Engineer: The target is a DinB-like domain-containing protein, or possibly one domain of it: MSLHSKTLADSLQQLYNGDPWISVNFHDHLSRMNATQATKRLGDSHCVWELINHLIYWHQEVMRYLNNERLQQDGDLPDFYLPENHGEENWQASLHRFKHSCEEMLAVIRDYPEERLYEAVPGTEQAVIYYLQGVIEHAAYHLGQIVLLHKYSEVAQ

The starting design is an 82-residue minibinder: GKEEREEEARAALRRFNKRAEKIYRKYVAKGKDIDSAWIVFGKMRDGFEEFLEKYQDNPDITLEDLEKALEKEIKKIEEELQ

This is the structural model for those sequences.
């Protein structure tokens, strides 16, 4: 049986660590970067480190919306968080956090009740599926930025 | 079969992640360092994922063994983040 929730989760899974139609994924680029590369910027841009924490932030916000919650919890990162210590150990910890966040987001989408996908999210004018599709769009958008910054980081040293 | 073991491994990882998240939230609620917590979490997660790969490929590893491994890694996190 083909379910919209499973199709959306599979699509997002491919972007994280698989073989999506756009032919790039997060894992391939992030696993090859070190902490120094992750802090590189193009002018006033965000760096890759800030971008993965931005993705974590919005994974949490979407989950909060879907659960009709509006308050941040202790331990939630601010948007575009960058640790003061740019050491390799903190970069690897951030990658683990990103992987954890991706897994949570996938589980939420994959297990979302098919019959509720078109229900309005309380406090908004949008259906659940709008936000689930939004996570995929948001991931692809920032993956493009991450790919570009990764390539720049290898040249700029 | 192999598909069934993959599903069991995914479910175990989800349970691990949920339990580790609770420990993390308690730790940071006491005002402790979030980056340090994720260093510990990451290392224990790597160990558990390595076990899950063996579980998927080795039918001699039982579901009981998997549950014991999960409990062991969670206990390590609790001890490190006390």
């Amino acid at each position: 049986m083909s379910l919209h929730s499973k199709t959306l989760a599979d699509s997002l899974q491919q972007l994280y660590n698989g073989d999506p139609w756009i032919s790039v994924n997060f894992h391939d680029h992030l696993s090859r970067m070190n902490a120094t590369q992750a802090t590189k910027r193009l002018g006033d841009s965000h760096c890759v480190w800030e971008l993965i924490n931005h993705l974590i932030y919005w994974h949490q916000e979407v989950m909060r919306y879907l659960n009709n919650e509006r308050l941040q919890q202790d331990g939630d990162l601010p948007d575009f968080y960058l640790p003061e210590n740019h050491g390799e150990e903190n970069w690897q910890a951030s990658l683990h956090r990103f992987k954890h966040s991706c897994e949570e987001m996938l589980a939420v989408i994959r297990d979302y009740p098919e019959e509720r996908l078109y229900e309005a999210v309380p406090g908004t004018e949008q259906a659940v599926i709008y936000y689930l599709q939004g996570v995929i769009e948001h991931a692809a958008y920032h993956l493009g930025q991450i790919v570009l910054l990764h390539k720049y980081s290898e040249v700029a040293q | 079969g192999k598909e069934e073991r993959e599903e069991e491994a995914r479910a175990a990882l989800r349970r691990f992640n949920k339990r580790a998240e609770k420990i993390y939230r308690k730790y940071v609620a006491k005002g402790k360092d979030i980056d340090s917590a994720w260093i510990v979490f990451g290392k224990m997660r790597d160990g558990f994922e390595e076990f899950l790969e063996k579980y998927q490929d080795n039918p001699d590893i039982t579901l009981e063994d998997l549950e014991k491994a999960l409990e062991k890694e969670i206990k390590k996190i609790e001890e490190e983040l006390q």

How does it sit on the target?

Analyst: All structures and outcomes here come from computation, with each predicted interface assessed rather than measured. The binder lays its first two helices against a target helix running through E89 to E104 and the loop around D74 to P83.

On binder helix 1, N17 hydrogen-bonds to target E103, E21 hydrogen-bonds to H100, and Y24, R25, V28 and A29 meet the loop. On helix 2, I34 and D35 rest on that loop, W38 lies across target H96, R97 and H100, and G42 and D46 hydrogen-bond to H96. Binder K43, R45 and E49 form salt bridges with target E89, E103 and K99, respectively.

Engineer: What does R10F do, early in binder helix 1?

Analyst: Computed binding goes up, and this mutant becomes the incumbent. R10 has no lasting contact with the target, while F10 just grazes target R110. Removing a positive charge near that arginine may help, but so light a touch hardly explains the gain.

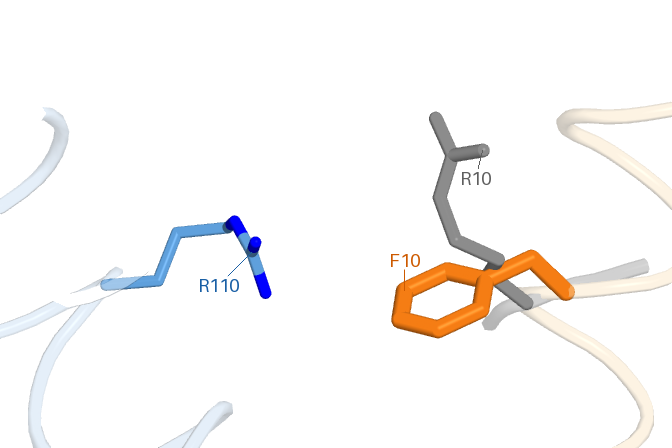
R10F near target R110, with the old side chain gray, the new one orange and target residues blue. Dashes in these pictures mark polar contacts in a single prediction; the discussion ignores those that don't recur across predictions.

Engineer: And E21S, further along that helix?

Analyst: It is predicted to be very damaging, so the incumbent stays. E21 hydrogen-bonds to target H100, and the much shorter serine might struggle to replace it. The mutant has no reliable placement on the target, however, so its contacts cannot confirm that.

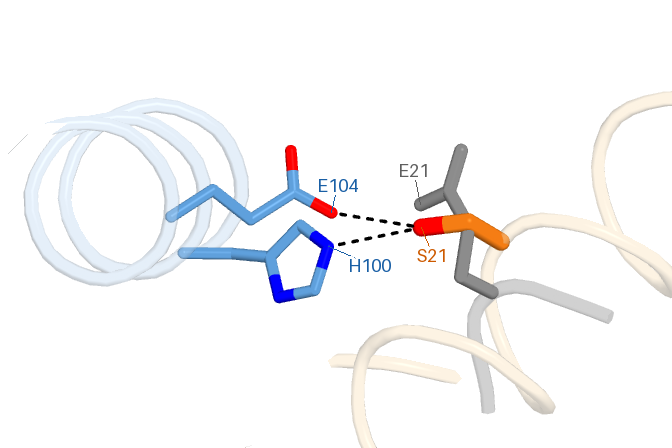
E21S with target H100 and E104.

Engineer: What about E21S/E49D, which also changes helix 2?

Analyst: The calculation favors this pair, and both mutations join R10F in the new incumbent. S21 hydrogen-bonds to target H100 and also to E104, an acid that a glutamate would tend to repel. The shorter D49 keeps the salt bridge to target K99 without sitting close to the like charge of E103. Binder K43 loses its bridge to E89.

Since E21S alone is disfavored, the serine's benefit appears to depend on D49. E49D is not tested on its own.

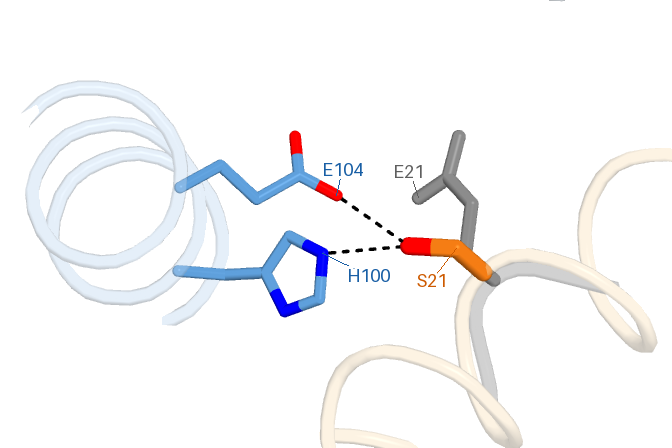
E21S, from the double mutant, with target H100 and E104.

Engineer: How does N17Y fare in helix 1?

Analyst: Predicted binding is much weaker. N17 rests against target H100 and hydrogen-bonds to both H100 and E103. Tyrosine holds no stable contact, and binder S21 loses its bond to E104 too. The ring is probably too bulky for a spot that suits a compact amide.

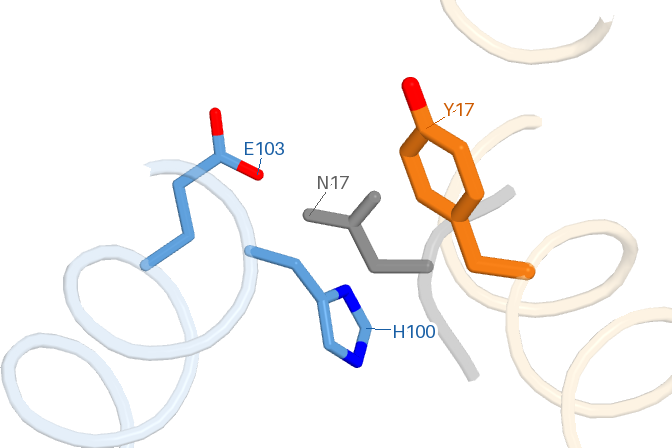
N17Y with target H100 and E103.

Engineer: And N17H/E78K, reaching into helix 3?

Analyst: That combination is expected to hurt badly. H17 reproduces the asparagine's contacts with target H100 and E103, but the binder shifts and S21 loses its hydrogen bonds to H100 and E104. Position 78 stays off the target either way. Keeping local contacts may not be enough when the neighbors are displaced, though this pair alone cannot assign the blame.

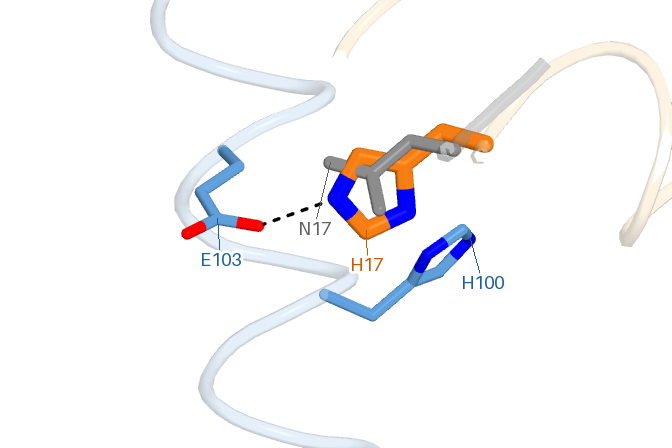
N17H with target H100 and E103.

Engineer: What happens with K43H in helix 2?

Analyst: Computed binding drops sharply. In the incumbent, K43 only brushes target E89, and histidine has no persistent contact, although binder R25 gains a hydrogen bond to Q73 and V28 settles against D74. A long, positive lysine may be useful near the acidic E89 even without a salt bridge, but the contacts don't account for the size of the loss.

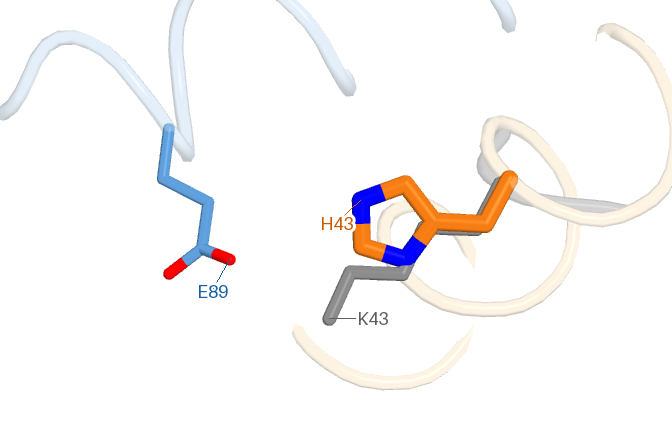
K43H with target E89.

Engineer: Take N17H/D35Q, with a mutation on each of those helices.

Analyst: It is strongly disfavored by the calculation, which finds no dependable binding position. That puts both the N17 network and the contacts of D35 in doubt. The aspartate hydrogen-bonds to target Y81 and lies against Y81 and P83. Glutamine is longer and uncharged, but its effect cannot be separated from the histidine's.

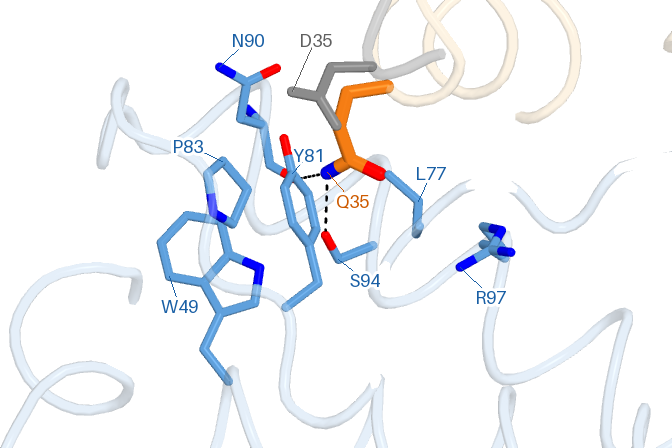
D35Q among target W49, L77, Y81, P83, N90, S94 and R97.

Engineer: What about N17H/I39N?

Analyst: Again, predicted binding is far weaker, and the placement is uncertain. I39 normally leans on target E89, and asparagine offers less nonpolar surface for that. With N17 also changed, this says little about position 39 itself.

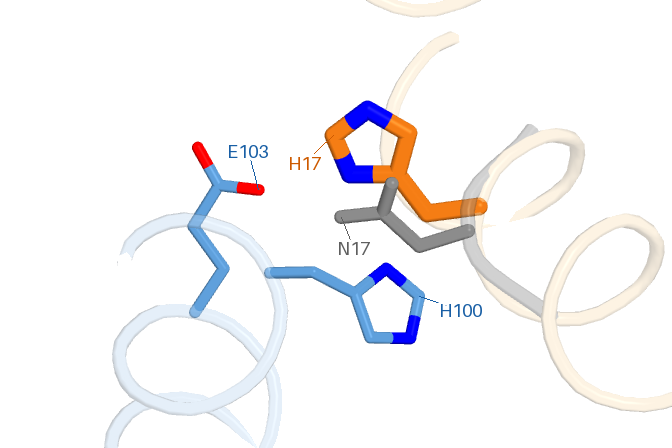
N17H with target H100 and E103, the mutant overlaid on the earlier design's pose.

Engineer: And N17H by itself?

Analyst: Alone, it is predicted to be severely damaging, again without a trustworthy pose. It could therefore account for the losses in the double mutants that contain it. Both histidine and tyrosine are disfavored, which suggests that the space beside target H100 and E103 suits asparagine better than a ring.

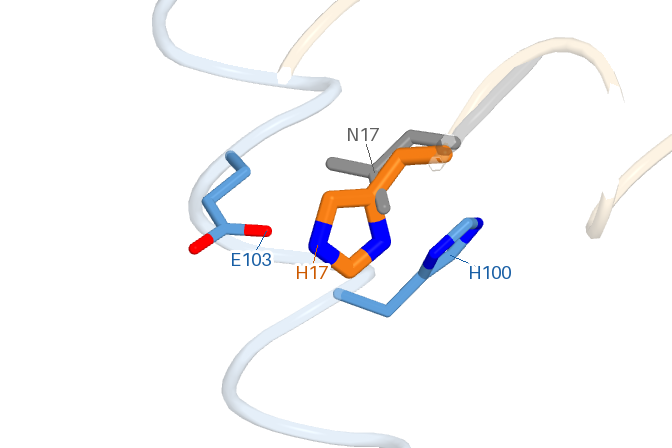
N17H alone, overlaid on the earlier design's pose, with target H100 and E103.

Engineer: What does replacing two binder arginines do, in R25N/R45E?

Analyst: Computed binding goes down a long way. R25 only skims target Q73, and N25 similarly skims Q72 and Q73. R45 lies along target K99, despite their shared charge, and forms a salt bridge with E103. E45 gives up both and scarcely reaches H96 and H100. Binder N17 also loses its bond to E103, and S21 its bonds to H100 and E104. Charge reversal near E103 is a plausible cause, though it is not isolated.

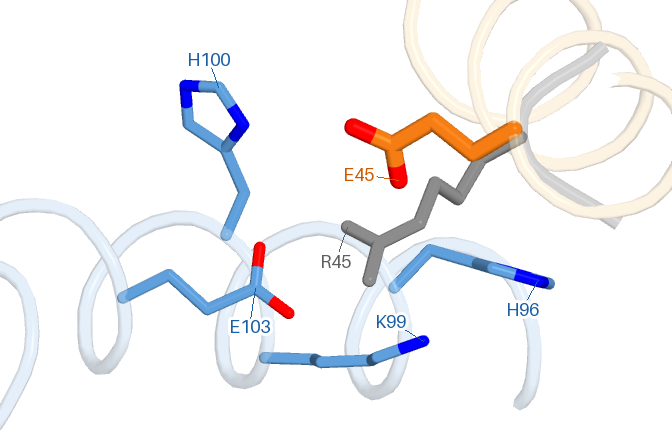
R45E with target H96, K99, H100 and E103.

Engineer: And R25P/R45Y at the same positions?

Analyst: This too is expected to hurt greatly, and no convincing arrangement emerges. Proline tends to disrupt a helix, while tyrosine cannot replace the salt bridge from R45 to target E103. Either could be responsible.

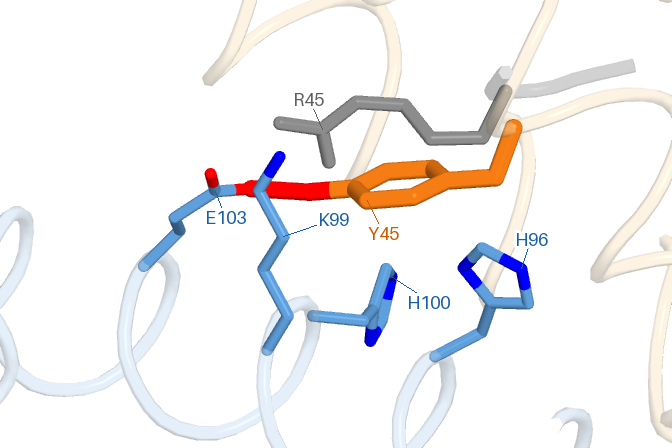
R45Y with target H96, K99, H100 and E103.

Engineer: How does E78K behave alone?

Analyst: It is predicted to be tolerated, with no real gain, so it is not carried forward. Neither side chain engages the target. Elsewhere, binder Y24 gains a hydrogen bond and packing with target D74, while V28 leaves G75. This further points to the histidine as the problem in N17H/E78K.

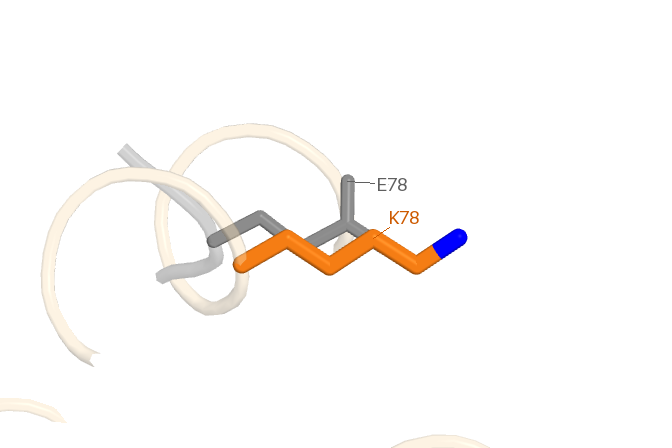
E78K, with no target residue near enough to draw.

Engineer: What about E8Q, near the start of helix 1?

Analyst: Computed binding is essentially unchanged, and the incumbent keeps E8. Neither the acid nor the amide makes a lasting target contact, so the charge there seems to matter little.

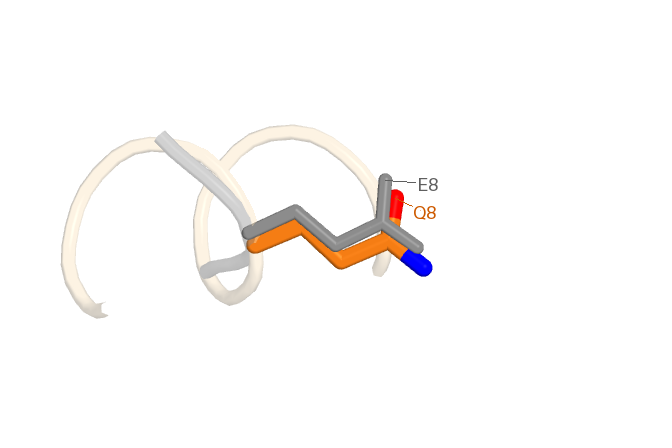
E8Q, with no target residue in drawing range.

Engineer: And Y24W, also in helix 1?

Analyst: The calculation heavily disfavors it. In the incumbent, Y24 lightly touches target R97, whereas tryptophan lightly touches G75. Binder I34 gains packing on G75 and K43 recovers its bridge to E89, so the contacts don't explain the loss. The larger ring may fit poorly beside the loop.

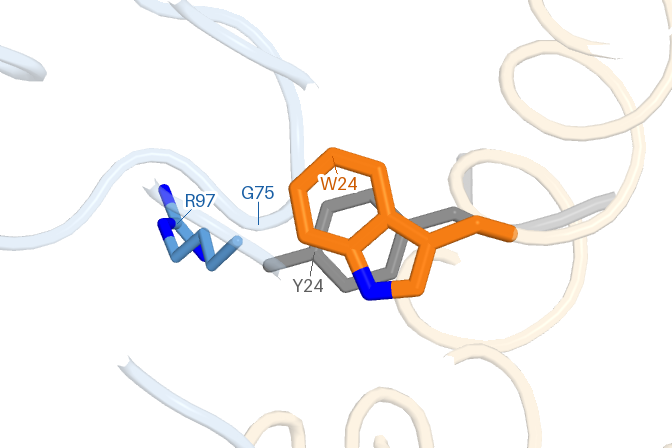
Y24W with target G75 and R97.

Engineer: What does I34V do in helix 2?

Analyst: Predicted binding stays about level, and the mutation is not kept. Valine rests on target L77 just as isoleucine does, so a slightly smaller nonpolar group appears sufficient. Binder Y24 picks up a hydrogen bond and packing with D74, and V28 loses G75.

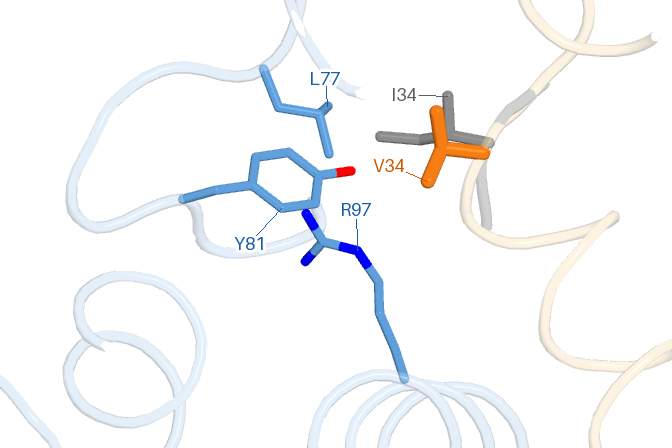
I34V with target L77, Y81 and R97.

Engineer: How about R25V/V28I, both in helix 1?

Analyst: Together they are predicted to do major damage. R25's faint contact with target Q73 disappears, and I28 does not keep the valine's packing on G75. The binder shifts, and D35 stops packing against Y81. Added bulk at 28 might unseat the loop contact, but losing the arginine could matter as well.

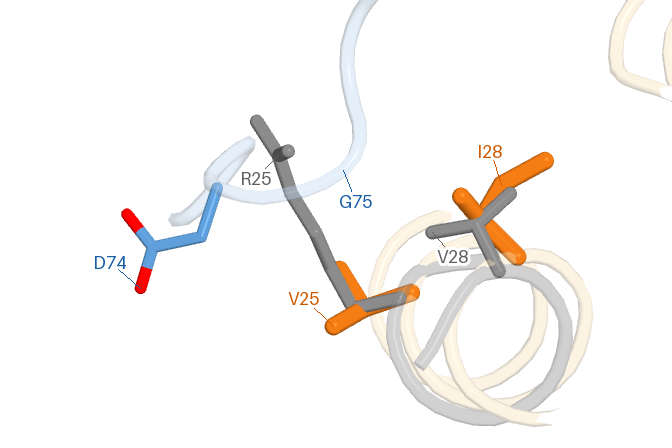
R25V and V28I with target D74 and G75, the old binder overlaid on the new pose.

Engineer: What happens with S21L?

Analyst: Computed binding goes down, though less drastically. Leucine lies against target H100 but cannot make the serine's hydrogen bonds to H100 and E104. New packing of binder V28 on D74 and a restored bridge from K43 to E89 don't compensate. With D49 present, this site seems to prefer a small hydroxyl to nonpolar bulk.

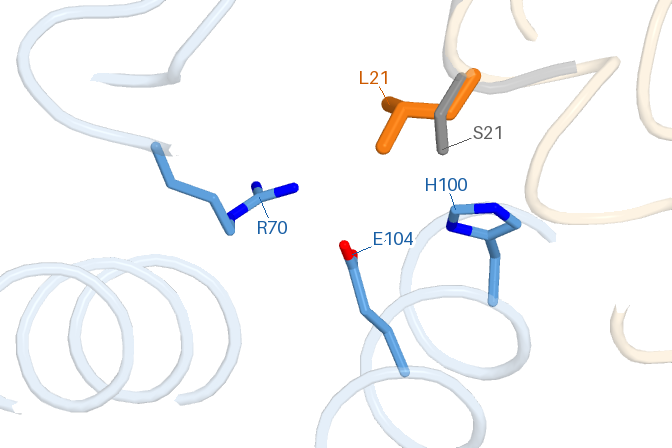
S21L with target R70, H100 and E104.

Engineer: And V28M/D46N?

Analyst: Predicted binding is much weaker. M28 covers target D74 as well as G75, and binder L13, R14 and R25 gain contacts with E103, A107 and Q73, respectively. But N46 hardly meets target H96, where aspartate both packs and hydrogen-bonds. Binder G42 also loses its backbone bond to H96, and W38 comes off A93. Loosening around H96 probably outweighs the gains at the edges, although neither mutation is tested alone.

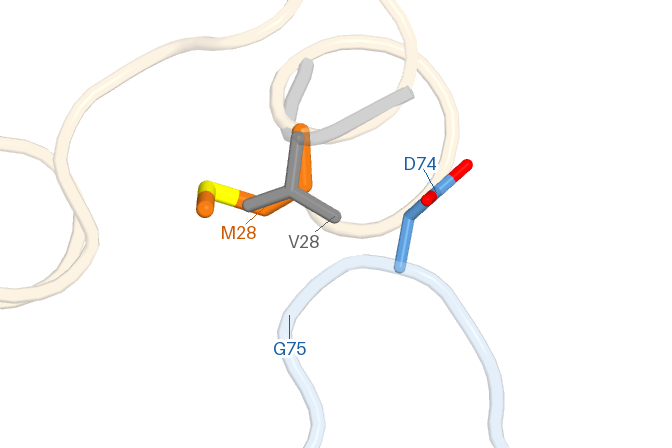
V28M with target D74 and G75.

Engineer: Which design comes out best overall?

Analyst: The incumbent carrying R10F/E21S/E49D. Its predicted binding is far stronger than the starting design's, and its interface is modelled with confidence. Its sequence is: GKEEREEEAFAALRRFNKRASKIYRKYVAKGKDIDSAWIVFGKMRDGFDEFLEKYQDNPDITLEDLEKALEKEIKKIEEELQ

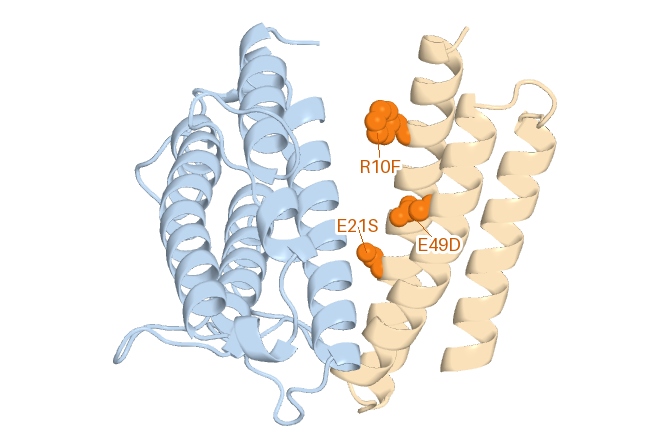
The whole final complex, with the target pale blue, the binder pale orange and side chains that differ from the start as orange spheres.

Engineer: So what does this target want from a binder?

Analyst: The predictions favor a close, largely polar fit along the target helix from H96 to E104. Binder N17 supplies a compact amide for H100 and E103, and S21 a small hydroxyl for H100 and E104, favored in combination with the short acid D49 at K99. R45 provides positive charge for E103, while D46 and the G42 backbone hold H96. W38 spreads a broad aromatic surface over A93, H96, R97 and H100, though it is never varied.

Around that center, binder R14 pairs with target D111, I39 leans on E89, and D35 meets Y81 and P83. Modest nonpolar side chains cover the loop, with V28 on G75 and isoleucine or valine at 34 on L77. Phenylalanine is favored over arginine at 10, while positions 8 and 78 tolerate the charge changes tried.

The predictions argue against rings at 17, leucine at 21, serine at 21 without D49, tryptophan at 24 and histidine at 43. Replacing R25, V28, R45 or D46 also looks risky, though that evidence comes only from double mutants. Extra contacts at the rim are not expected to make up for disturbing the hydrogen bonds around target H96 and H100.